Target, an anti-sigma factor antagonist from the PVC group of bacteria: MKIEVRNESGVAIIKPDGRMDFNALSEFTGALNRSIQEGANKILIDFSSLEYMSSAGIRALMEGMKRLEPRHGVMAFCDLHPQIKELFEVVQLNKIFPIYSSEFEALDALMS

Starting binder, a 63-residue minibinder: MSILEELEERLERIKKILSGSIEYLIRYRRKRGKDDGEVWDRVMEILDELIDVYEEIIELKRQ

Here is the predicted structure of the unmutated complex.
């Protein structure tokens, strides 16, 4: 599996691409933590190629936001597949995290 | 009341508790501007319970 990490207009974009198994989730979590540790304050996670997320994935996202909060960082998401969107709504992460339908919409909001 | 109905009612109660805790987290961040690790830990504990109940409901519906 590939994890694309790039920067656009001050936003760190993390996009897992490929098949996600247990090891792939660990690699994604590592990439997220490294971006935060390296000082990223605006993080966009593009889930367009993510088909499955476990409770461990939810924990990793919450721990990441906990690390961003003291420096007023932002974690946002885009392109959630329907079952992941439903999970986010059940656990009410949509109240904590901005969720956008596309990278373009997300970048537009995060740059303002 | 069936086990499924009991779990669904419990899920709704936990969702309400989580909603209140998230609102407190957001308000606390705005008003205090300090480390709120205890509030985050409380929210994560409620999330764990919610996910456990949600997964149990899903498993029962597959039977």
């Amino acid at each position: 599996m590939k994890i694309e990490v790039r920067n656009e207009s001050g936003v760190a974009i993390i996009k897992p691409d490929g098949r996600m198994d247990f090891n792939a989730l660990s690699e994604f979590t590592g990439a997220l933590n490294r971006s935060i540790q390296e000082g990223a304050n605006k993080i966009l996670i593009d889930f367009s190629s993510l088909e499955y997320m476990s409770s461990a994935g939810i924990r990793a996202l919450m721990e990441g936001m906990k690390r961003l909060e003291p420096r007023h960082g932002v974690m946002a998401f885009c392109d959630l597949h329907p079952q992941i969107k439903e999970l986010f709504e059940v656990v009410q992460l949509n109240k904590i995290f901005p969720i956008y339908s596309s990278e373009f919409e997300a970048l537009d909001a995060l740059m303002s | 009341m069936s086990i499924l109905e009991e779990l669904e009612e419990r899920l709704e109660r936990i969702k309400k508790i989580l909603s209140g805790s998230i609102e407190y987290l957001i308000r606390y961040r705005r008003k205090r501007g300090k480390d709120d690790g205890e509030v985050w830990d409380r929210v994560m504990e409620i999330l764990d319970e919610l996910i456990d109940v949600y997964e149990e409901i899903i498993e029962l519906k597959r039977q």

The binder's two helices face a mostly helical site on the target. Its nonpolar residues include I58, M62, L87, V90, V91 and I96, and its charged ones include R59, E63, K66, E69 and K95. All structures and outcomes here are computer predictions, not measurements. Each step changes one binder residue in the parent, the best design so far.

## Step 1: D48M

D48, on the binder's second helix, forms a salt bridge with target R59. Is D48M predicted to improve recognition of the target?

Yes, and the change is kept. M48 packs against target I58 and R59. Covering their nonpolar surfaces is probably worth more than the salt bridge.

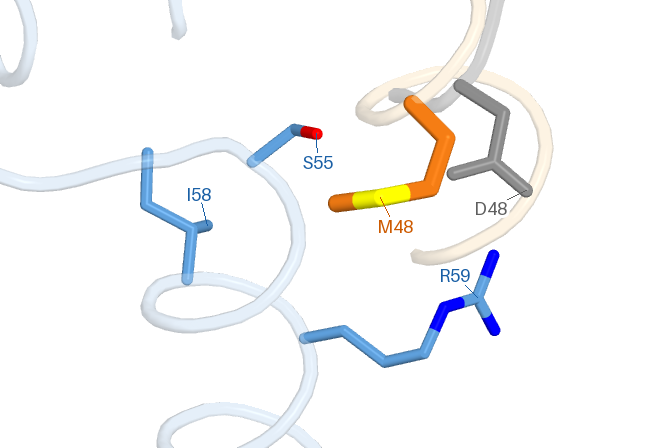
D48M near target S55, I58 and R59, with the old side chain gray, the new one orange and target residues blue. Only one of the repeated predictions is pictured each time, with dashes for its possible hydrogen bonds; only those that persist from model to model count as bonds in the text.

## Step 2: S19D

S19, on the first helix, hydrogen-bonds to target K95. For predicted binding, is S19D an upgrade or a downgrade?

A downgrade. D19 forms a salt bridge with K95, but the pairing may not repay the cost of drawing a charge away from water.

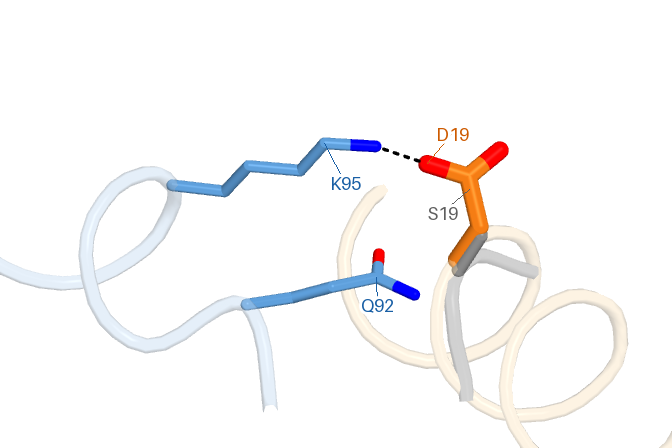
S19D near target Q92 and K95.

## Step 3: Y54L

Y54, on the second helix, rests against target L87 and V90. Is the Y54L variant expected to bind more tightly than the parent?

No, about as tightly, so the parent stays. L54 only grazes V90, suggesting that the ring's full packing is dispensable in this parent.

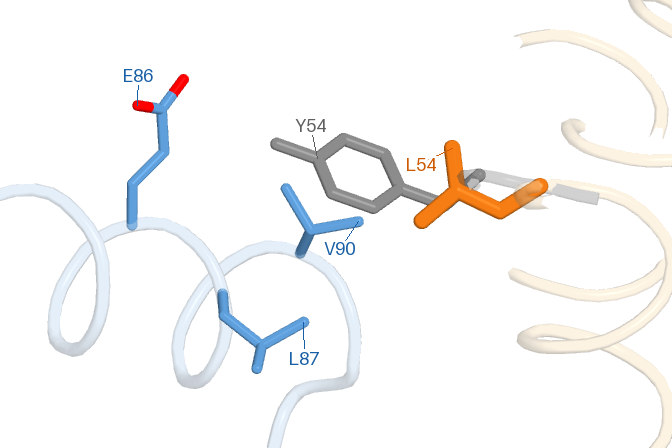
Y54L near target E86, L87 and V90.

## Step 4: L18Y

L18, on the first helix, lies against target V91 and Q92. Does L18Y improve modelled recognition?

No, it worsens sharply. Y18 keeps both contacts and hydrogen-bonds to the V91 backbone, but binder S19, M44 and L47 each lose a contact. The larger ring may disturb the fit.

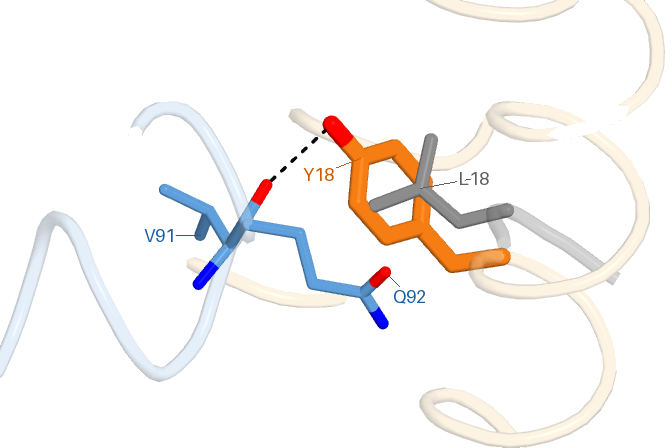
L18Y near target V91 and Q92.

## Step 5: L47Q

L47, midway along the second helix, touches target M62 and L93. Is L47Q a predicted upgrade or downgrade?

A large upgrade, and it joins M48 in the parent. Q47 packs against target V91 and hydrogen-bonds to its backbone. Glutamine seems to reach a polar partner amid nonpolar side chains, one that leucine cannot satisfy. Nearby, binder S19 switches from target K95 to Q92, and the backbone of binder D35 bonds to target E69.

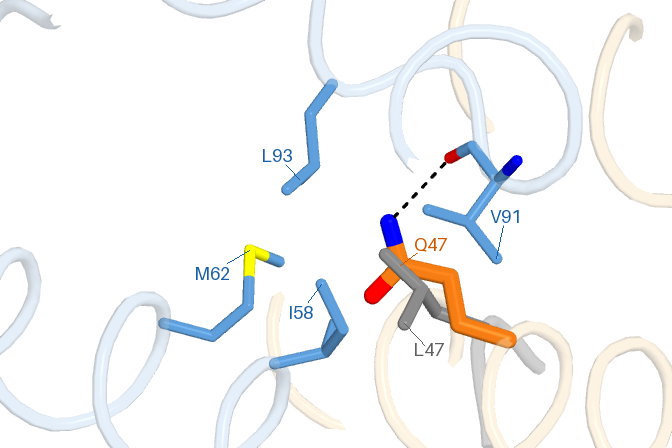
L47Q near target I58, M62, V91 and L93.

## Step 6: D36Y

D36, in the loop between the binder's helices, has no stable contact with the target. Should D36Y bind more tightly than the parent, as modelled?

No, less tightly. Y36 merely brushes target E69, while the neighboring D35 loses its backbone bond to that residue. The change may unsettle the loop.

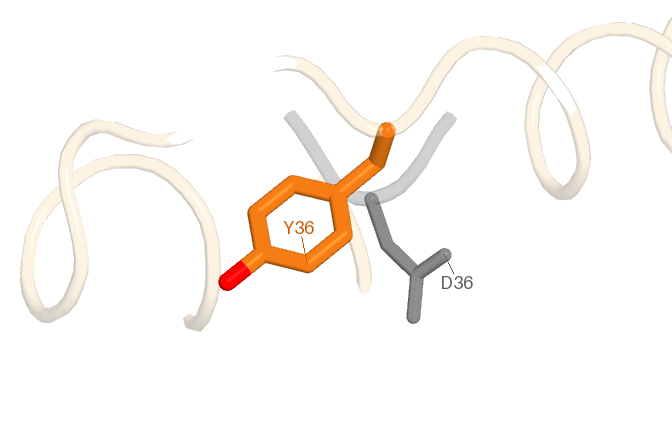
D36Y, with no target residue close enough to be drawn.

## Step 7: M44K

M44, on the second helix, packs against target M62 and E63. Does M44K bring better predicted recognition?

No, recognition worsens. K44 still touches M62 and forms a salt bridge with E63, but it also lies near the positive target R59. Repulsion and partial burial of the charge could outweigh the bridge.

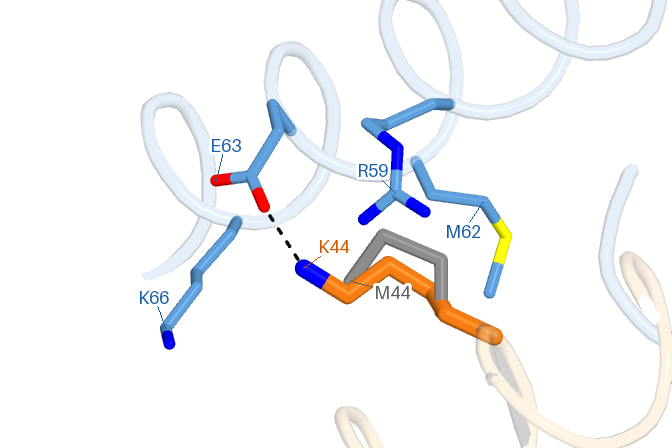
M44K near target R59, M62, E63 and K66.

## Step 8: W40H

W40, early in the second helix, hydrogen-bonds to the backbone of target M62 and contacts M62, M65, K66, I96 and F97. Is W40H a computed upgrade or downgrade?

Neither; it is a sideways move, and W40 stays. H40 retains the hydrogen bond and the packing with M62 and K66, which may be the contacts that matter most.

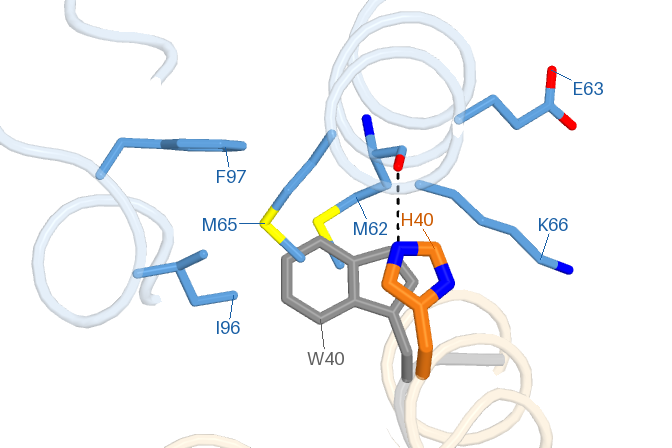
W40H near target M62, E63, M65, K66, I96 and F97.

## Step 9: Q47N

Binder Q47 touches target V91 and bonds to its backbone. Is the Q47N variant predicted to bind more tightly than the parent?

No, far less tightly. N47 still makes that bond and packs against target M62 and V91, but binder S19, D35 and W40 lose their hydrogen bonds. An amide alone is therefore not enough: the shorter side chain may reach V91 only by pulling the binder out of position.

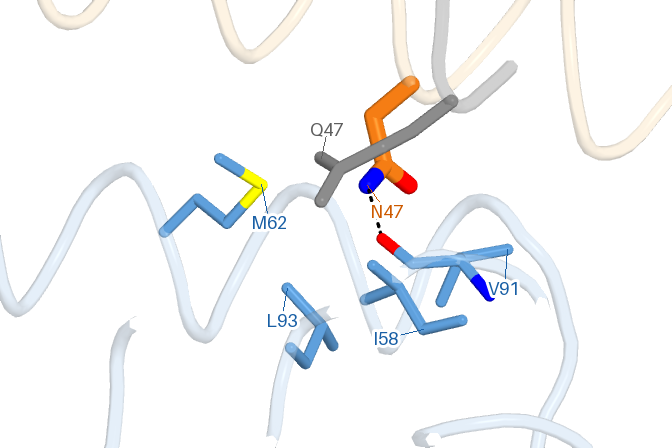
Q47N near target I58, M62, V91 and L93.

## Step 10: D41Q

D41, on the second helix, makes a salt bridge with target K66. Does D41Q improve computed recognition?

No, it declines. Q41 hydrogen-bonds to K66, but a neutral amide probably attracts the lysine less than a carboxylate does.

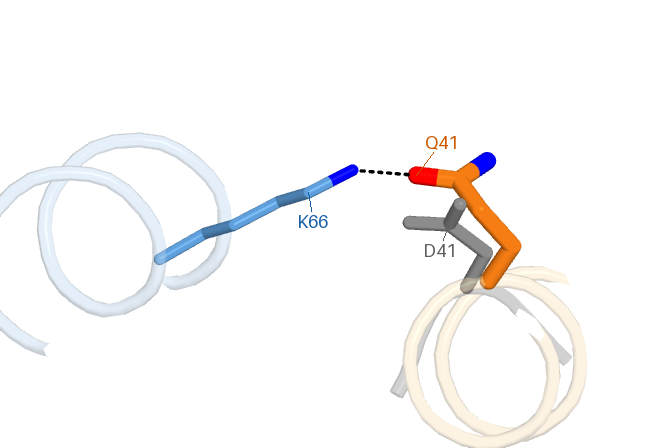
D41Q near target K66.

## Step 11: Y54K

In this parent, binder Y54 hydrogen-bonds to target E86 and rests on V90. For expected binding, is Y54K an upgrade or a downgrade?

A large downgrade. The variant cannot be placed reliably on the target, so its contacts offer no explanation. Since leucine was tolerated in an earlier parent, a charge beside the nonpolar V90 may be the trouble.

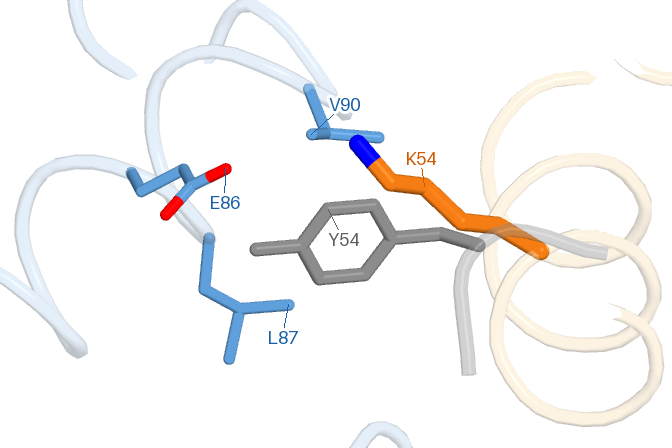
Y54K near target E86, L87 and V90.

## Step 12: I51A

I51, on the second helix, contacts target S55, I58, L87 and V91. Is I51A expected to bind more tightly than the parent?

Yes, more tightly, and A51 is carried forward with Q47 and M48. Alanine touches only S55, but binder Q47 now packs against target M62, and binder D52 hydrogen-bonds to target S55. Removing bulk may let the helix settle more comfortably.

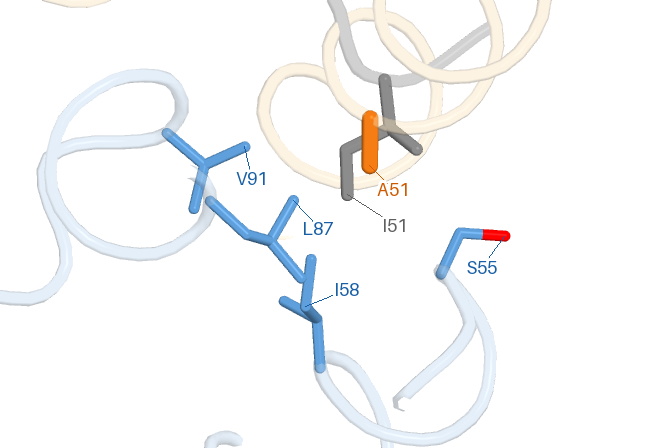
I51A near target S55, I58, L87 and V91.

## Step 13: E55Y

Binder E55, farther along the second helix, packs against and hydrogen-bonds to target Y52. Does E55Y improve predicted recognition?

No, it worsens. Y55 touches target Y52 and L87 and bonds to the M53 backbone, but the bond to Y52 is gone, as are those made by binder D35 and W40. The new contacts apparently do not compensate.

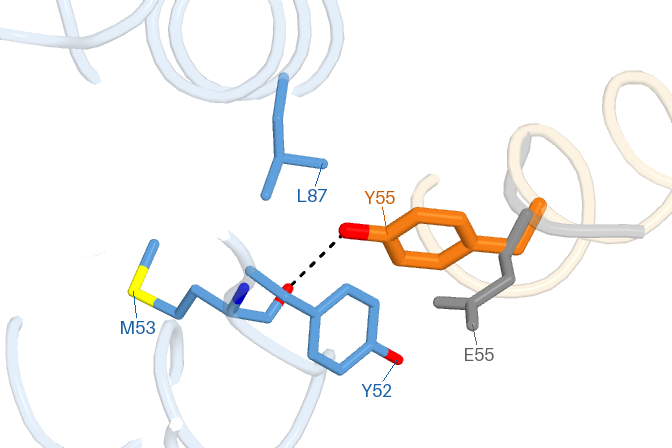
E55Y near target Y52, M53 and L87.

## Step 14: E55I

The parent still has E55 bonded to target Y52. Is E55I a modelled upgrade or downgrade?

A steep downgrade. I55 makes only glancing contact with target Y52 and S55. Both replacements lose the bond to Y52, and isoleucine may fare worse because it offers so little in exchange.

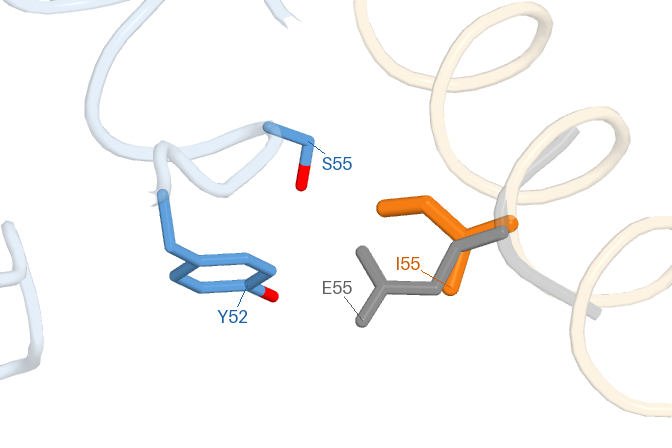
E55I near target Y52 and S55.

## Step 15: S19D

Binder S19 now hydrogen-bonds to target Q92. In this setting, is S19D predicted to bind more tightly than the parent?

No, less tightly. D19 again pairs with target K95, giving up Q92, and binder Q47 loses contact with target M62. In both parents, the small neutral hydroxyl seems the better fit.

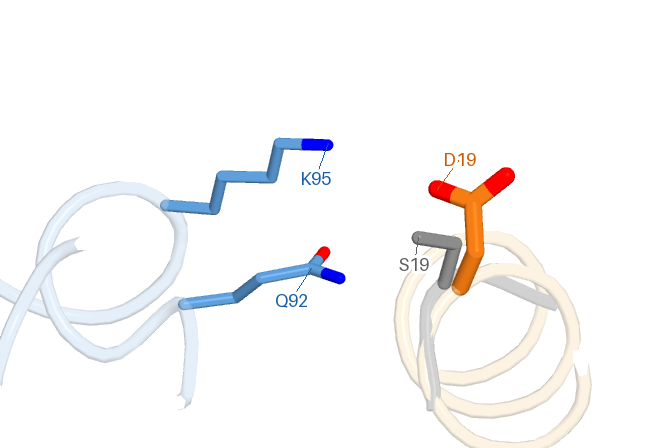
S19D near target Q92 and K95.

## Step 16: G37D

G37, at the start of the second helix, only just reaches target K66. Does G37D improve expected recognition?

No, it falls sharply. D37 forms a salt bridge with K66, but binder D41 ends up near the like-charged target E63, and D35 and W40 lose their hydrogen bonds. This corner may lack room for a side chain or for more negative charge.

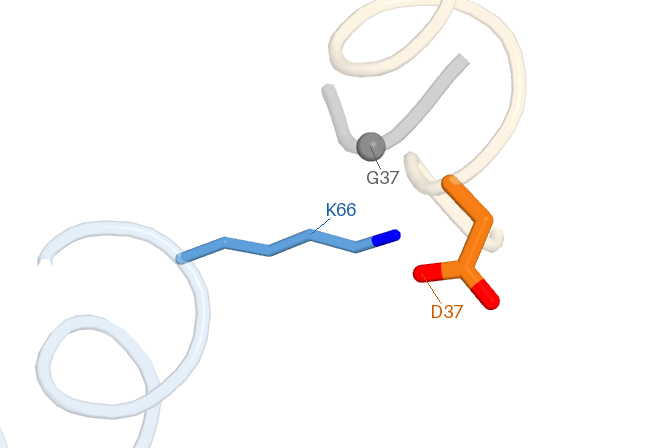
G37D near target K66.

## Step 17: W40H

With A51 in place, binder W40 still bonds to the backbone of target M62 and touches M62, M65, K66, I96 and F97. Is W40H now a predicted upgrade or downgrade?

Neither, so the parent is unchanged. H40 again preserves the bond and the contacts with M62 and K66, suggesting that tryptophan's wider reach adds little.

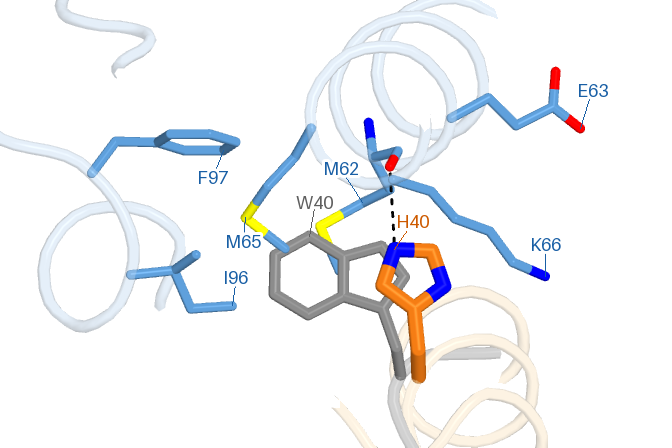
W40H near target M62, E63, M65, K66, I96 and F97.

## Step 18: M44V

Binder M44 now lies against target R59 and M62. Is M44V computed to bind more tightly than the parent?

No, less tightly. V44 touches the same residues, but binder D35 and W40 lose their hydrogen bonds. A short, branched side chain may fill this space less well than flexible methionine.

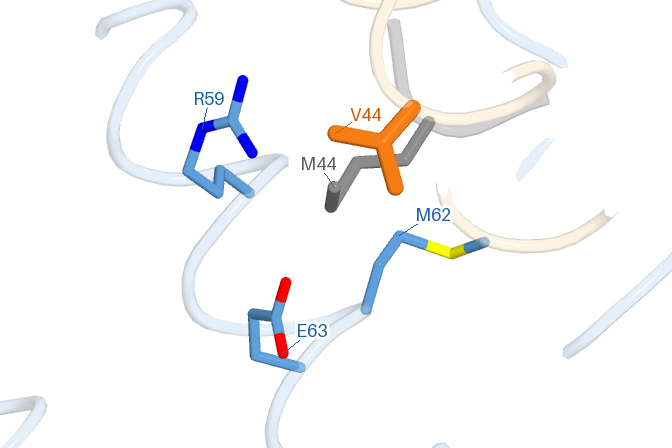
M44V near target R59, M62 and E63.

## Step 19: M44D

The parent retains M44 against target R59 and M62. Does M44D improve modelled recognition?

No, it worsens greatly. D44 forms a salt bridge with target K66 but loses both packing contacts. Taken with lysine and valine, this suggests that the position needs both length and nonpolar character.

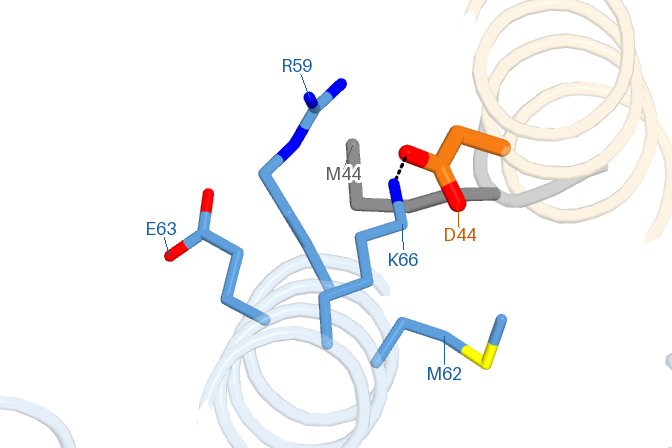
M44D near target R59, M62, E63 and K66.

## What the target wants

The best design combines L47Q, D48M and I51A, and is predicted to bind far better than the start, with a confidently modelled interface.

Final binder: MSILEELEERLERIKKILSGSIEYLIRYRRKRGKDDGEVWDRVMEIQMELADVYEEIIELKRQ

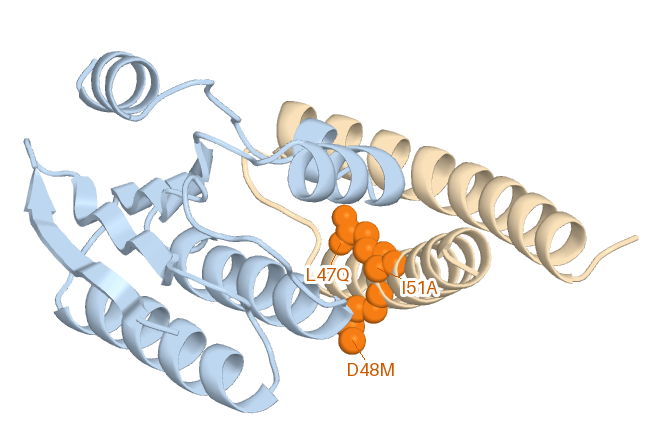
The final complex, with the target pale blue, the binder pale orange and side chains that differ from the start as orange spheres.

The predictions favor an interface carried mainly by the binder's second helix. At its center, glutamine at 47 reaches the backbone of target V91, methionines at 44 and 48 cover target M62 and R59, and a small alanine does better than isoleucine at 51. Toward the edges, they favor aspartate at 41 for target K66 and glutamate at 55 for target Y52. Position 40 accepts tryptophan or histidine, either bonding to the target M62 backbone. Position 54 suits tyrosine, with leucine comparable in an earlier parent. On the first helix, L18 and S19 suit the patch around target V91 and Q92.

The predictions disfavor tyrosine at binder position 18 or 36, shorter side chains at 44 or 47, and new charges at 19, 37, 44 or 54. An added salt bridge or hydrogen bond is no guarantee of better predicted binding, especially when neighboring contacts are lost in return.